Researcher: A tyrosine stands out on a helical face of the target, with hydrophobic residues and several arginines nearby. The target is a Tox-GHH domain-containing protein from Chitinophaga caeni, and the design is a 73-residue minibinder with three helices.

Target: MEEDFAGAVNAVIATAGNAQVVYDLLKGGGKSLTNFLQKRGLTKRIYSIAYARRKAVKDAWQLEKELVEATGEGSRRWTKKELSELKKAGKAKGYVGYHINNVKDYPDLAGDANNIKFVKKGDEHLLEHSGNYRNSTSGELIDRKKMIDNYRQNIKSD

Starting binder: QSKEEKELLKIVDAIGDMSVSDLKNMKNEELAKMIKSGESTSDVEQGEKFLNLLIKVLRAINKLRGEPDDDDN

How do they meet?

Modeller: That tyrosine is target Y47, covered by K10, I11 and A14 of binder helix 1. Acidic binder residues pair with target R40, R45, R53 and R54, while helix 3 lies against target L33, F36 and L37. All structures and binding changes here are computational predictions, not measurements. Each step makes swaps in the template, the best design so far.

Researcher: Is the F50H+L51F variant a stronger or weaker binder than the starting design?

Modeller: Stronger, by prediction, so it becomes the template. On helix 3, H50 keeps the old contacts with target S32, L33 and F36 and adds a hydrogen bond to S32. F51 still meets target F36 and also reaches L42. Either the polar ring or the larger hydrophobic surface could be helping.

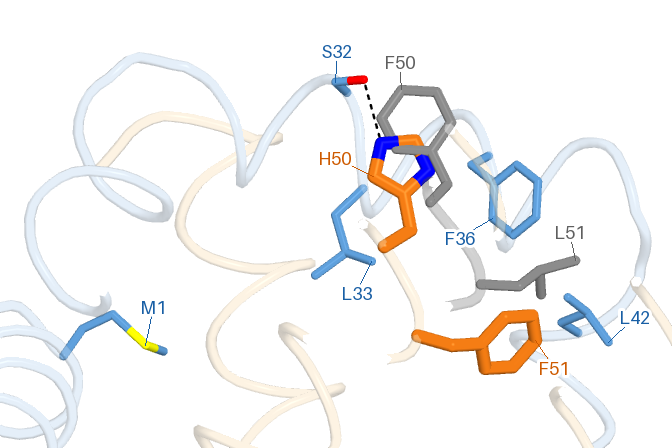
F50H+L51F beside target S32, L33, F36 and L42, with old side chains gray, new ones orange and target residues blue. Each close-up shows one of several predicted models, with close polar atoms joined by dashes; the discussion ignores those that don't recur across predictions.

Researcher: Evaluate the effect of K10M+I15Y on affinity.

Modeller: Predicted affinity decreases sharply, and the template stays. On helix 1, position 10 leaves target Y47 for T34. Y15 keeps target I46, adds L37 and hydrogen bonds to the L42 backbone. But the binder shifts: despite new contacts elsewhere, its E7 loses a hydrogen bond to target Y47, and its L8 and I11 lose target T34. The gains apparently cannot replace the original fit.

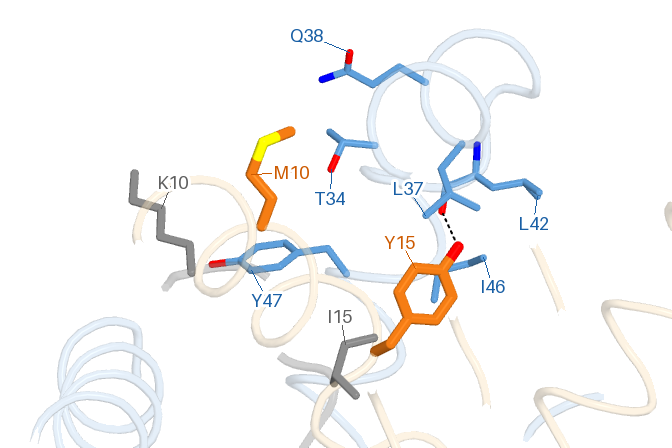
K10M+I15Y with target T34, L37, L42, I46 and Y47.

Researcher: Does binding get worse or better with D17Q+E67A?

Modeller: Much worse, most likely, with no reliable binding arrangement predicted. In the template, D17 touches target A50 and forms a salt bridge with R54, while loop residue E67 rests on target V96 and K121. Glutamine has no charge to offer the arginine, which may matter, though trimming E67 could also contribute.

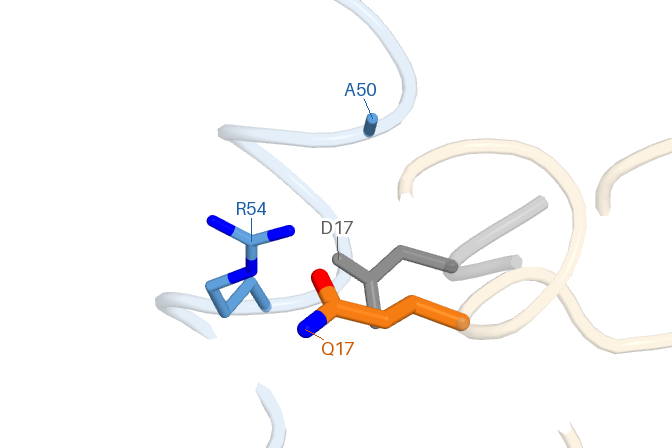
D17Q laid onto the template's pose, near target A50 and R54.

Researcher: Is E5D+L53G stronger or weaker than the template?

Modeller: Neither, it is predicted about on par and is not kept. The binder shifts, and position 5 trades target F5 for A19 and a hydrogen bond to Y23. Binder L53 only grazes the target in this template, so there may be little to lose, and a new salt bridge from binder E4 to target K31 may compensate.

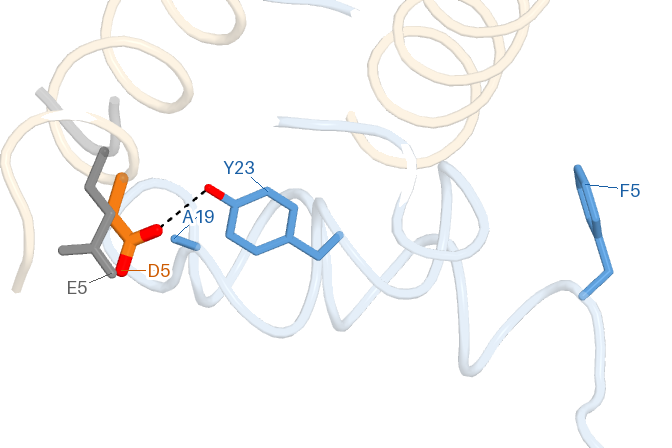
E5D with target F5, A19 and Y23.

Researcher: What is the effect of E30K+P68G on affinity?

Modeller: Computed affinity decreases greatly, and the binder's placement becomes uncertain. E30 on helix 2 lies against target L42 and pairs with R40, so lysine would put like charges together. Binder P68 has no lasting contact here, although glycine could loosen its loop.

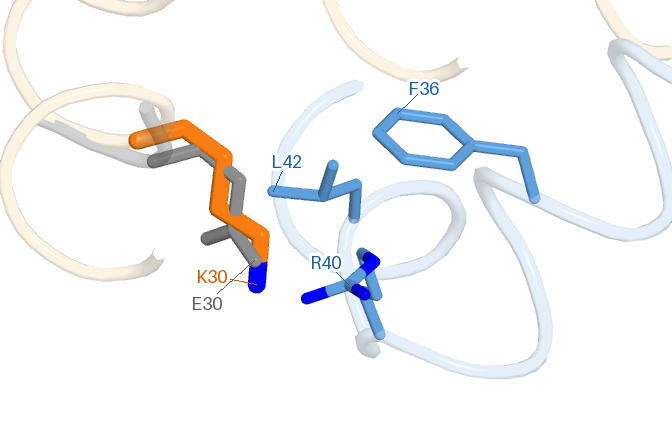
E30K laid onto the template's pose, near target F36, R40 and L42.

Researcher: Can you tell me whether binding gets worse or better with D17W+R65W?

Modeller: Far worse, the prediction suggests, with no dependable complex. Tryptophan at 17 removes the charge that pairs with target R54 and adds considerable bulk. R65 on helix 3 only brushes target K121, but a large ring there could be disruptive too.

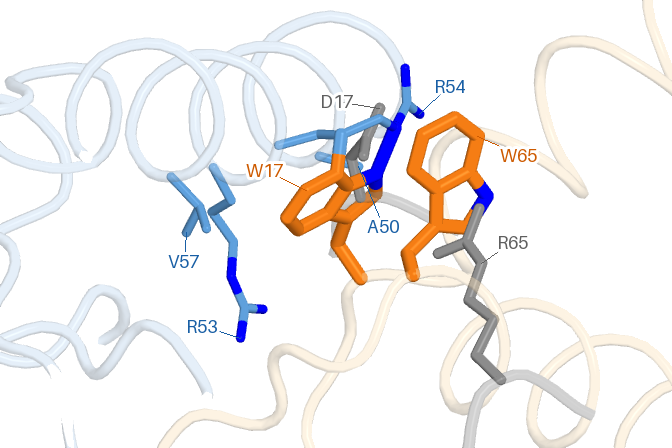
D17W+R65W with target A50, R53, R54 and V57.

Researcher: Does E7I+E39Y make a stronger or weaker binder?

Modeller: A much weaker one in the model, which cannot place it reliably. In the template, E7 hydrogen bonds to target Y47, and loop residue E39 pairs with target R40. Isoleucine cannot make that hydrogen bond, nor tyrosine that salt bridge, so either loss could be responsible.

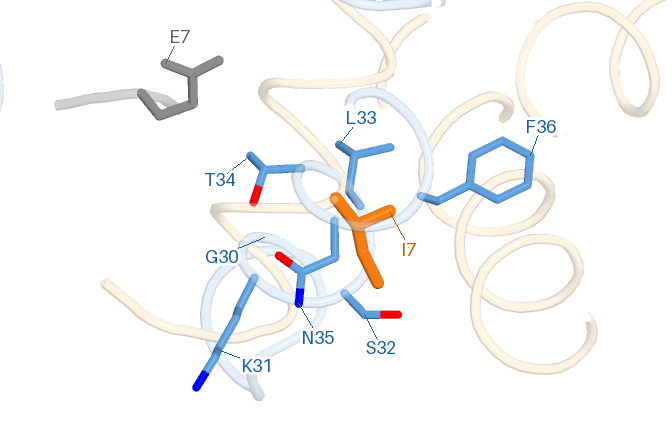
E7I laid onto the template's pose, beside target G30 through F36.

Researcher: Evaluate the effect of E5D+A60D on affinity.

Modeller: No discernible effect is predicted, so the template stands. Binder position 5 lets go of target F5. On helix 3, position 60 moves from target A16 to V21, near the like charge of target D24. The binder shifts and its L64 picks up target N18, perhaps offsetting that repulsion.

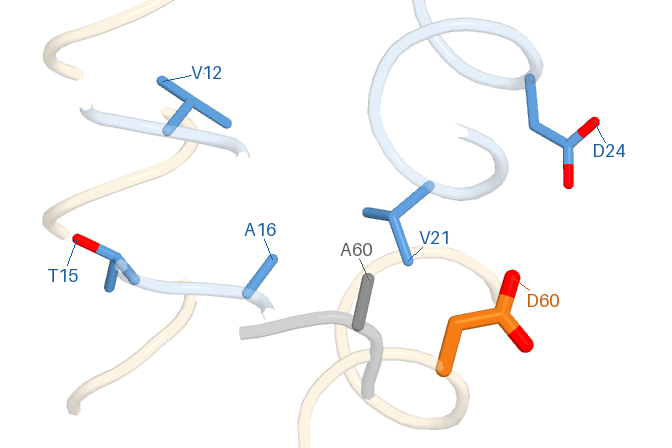
A60D with target A16, V21 and D24.

Researcher: Is binding worse or better with D17E+D22E?

Modeller: Much worse, most likely, as no convincing complex is predicted. Binder D17 and D22 form salt bridges with target R54 and R53, respectively. Both swaps keep the charge and add one methylene, which suggests that reach matters at one or both positions.

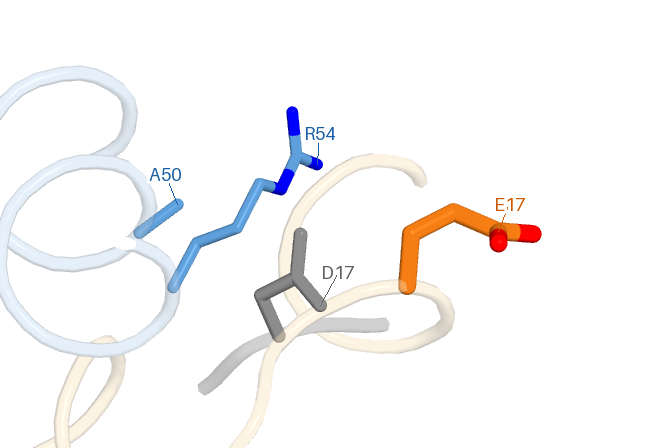
D17E laid onto the template's pose, near target A50 and R54.

Researcher: Is M34L+G66A stronger or weaker than the template?

Modeller: Far weaker by prediction, without a trustworthy placement. M34 on helix 2 nestles against target F36 and R40, while binder G66 skims target K121. Branched leucine may fit less well than flexible methionine, or the loop may need glycine's backbone freedom. The contacts do not settle it.

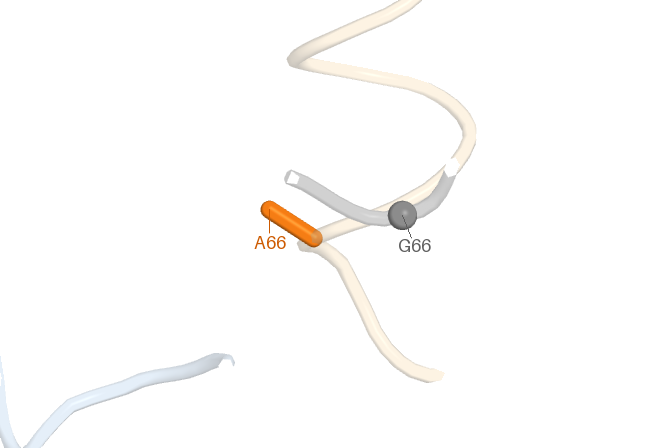
G66A laid onto the template's pose, with no target residue close enough to draw.

Researcher: How does E29D+A60G affect affinity?

Modeller: Modelled affinity decreases steeply, and no clear binding mode emerges. Binder E29 pairs with target R45, and the shorter aspartate may not reach. Binder A60 touches target A16, and glycine would remove that methyl group while possibly destabilizing helix 3.

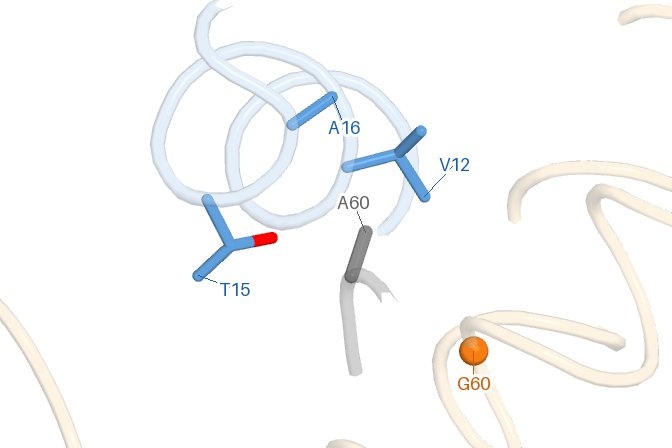
A60G laid onto the template's pose, near target V12, T15 and A16.

Researcher: Does binding get worse or better with M26D+H50L?

Modeller: Much worse is the expectation, with the binder's position unresolved. M26 on helix 2 sits among target L42, R45 and I46, where aspartate would put a short, charged group against largely hydrophobic surface. Leucine at 50 also gives up the hydrogen bond to target S32. Both are plausible costs.

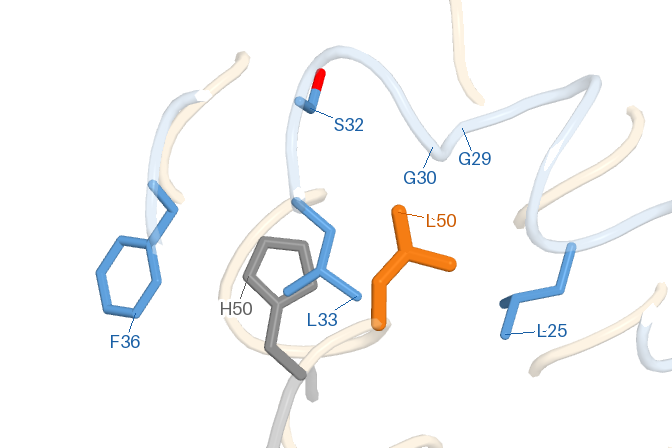
H50L with target S32, L33 and F36.

Researcher: Is E5D+D71E a stronger or weaker binder than the template?

Modeller: Stronger, as computed, and it becomes the new template. Position 5 loses target F5, and tail position 71 only grazes target Y133 before and after. Elsewhere, binder V57, I61 and D72 gain target L26, I13 and N102, respectively, while binder L8 loses target T34. The benefit may therefore be indirect. E5D also appears in two neutral steps, but neither swap is tested alone.

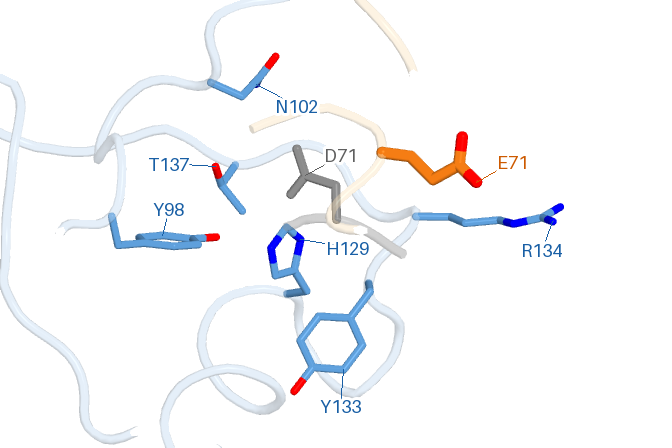
D71E with target Y98, N102, H129 and Y133.

Researcher: Evaluate the effect of E4I+L64F on affinity.

Modeller: Predicted affinity decreases, so neither swap is kept. Binder position 4 loses its contact with target K31. On helix 3, L64 lightly touches target I13, whereas F64 lies on A14, T15 and G17, and binder I61 loses target I13. The larger ring may draw the helix off that contact.

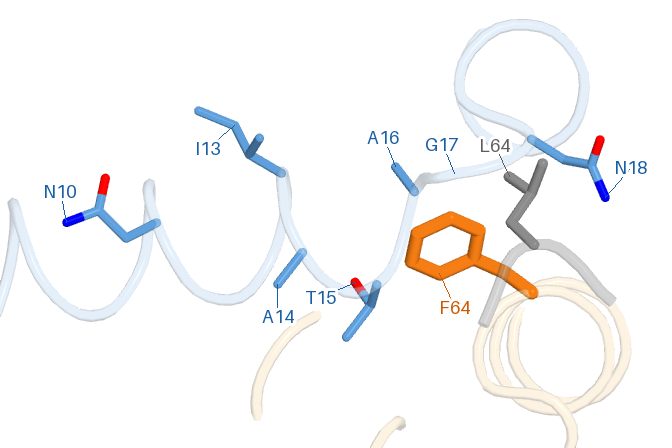
L64F with target I13, A14, T15 and G17.

Researcher: Can you tell me whether binding gets worse or better with Q1M+G16A?

Modeller: Most likely neither, by prediction, and the template is unchanged. Binder Q1 has no stable contact, M1 merely brushes target D4 and F5, and position 16 has no regular partner either way. In the tail, N73 gains a backbone hydrogen bond to target V103 as D72 loses target N102, plausibly an even trade.

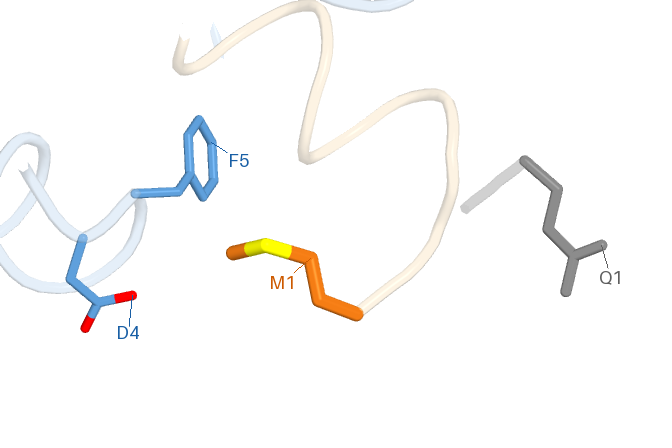
Q1M near target D4 and F5, with the old binder laid onto the new pose.

Researcher: Is A14Q+L64F stronger or weaker than the template?

Modeller: Weaker in the prediction, so it is set aside. Q14 keeps target Y47, adds A50 and hydrogen bonds to R54, but binder D13 loses its salt bridge to that arginine. F64 settles on target T15, A16 and G17, while binder V57 and I61 lose target L26 and I13. Both L64F steps lose that I61 contact, which casts suspicion on the ring without isolating it.

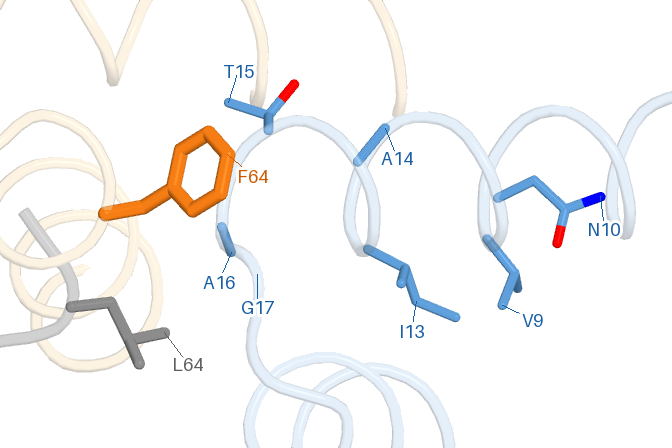
L64F with target I13, T15, A16 and G17.

Researcher: Which design is best overall?

Modeller: The one carrying E5D+F50H+L51F+D71E. It is predicted to bind better than the start, with a confidently modelled interface.

Final binder: QSKEDKELLKIVDAIGDMSVSDLKNMKNEELAKMIKSGESTSDVEQGEKHFNLLIKVLRAINKLRGEPDDEDN

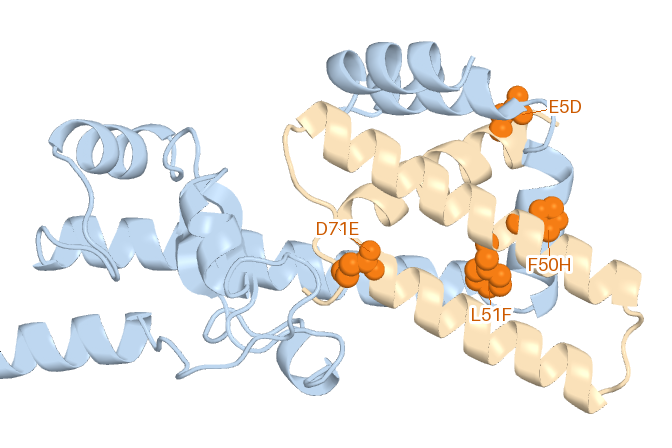
The final complex, with the target pale blue, the binder pale orange and side chains that differ from the start as orange spheres.

Researcher: What does this target want from a binder?

Modeller: The predictions favor a hydrophobic center bordered by acids. Binder I11, I15, M18, M26, M34, F51 and L54 supply nonpolar side chains across target L33, F36, L37, L42, I46 and Y47. Histidine at 50, paired with phenylalanine at 51, combines packing with a hydrogen bond to target S32, and binder E7 provides one to target Y47.

Around that center, binder D13 and D17 meet target R54, D22 meets R53, E29 meets R45, and E30 and E39 meet R40. Every step that alters one of these acids fares much worse, even with the charge preserved, although paired swaps leave individual blame uncertain.

The predictions therefore favor keeping both the charge and the length of those acids, along with aliphatic V57 and I61 against target L26 and I13. They argue against a positive charge at binder position 30, a charge at 26, and large aromatic rings at 15, 17 or 64, even where a ring makes new contacts of its own.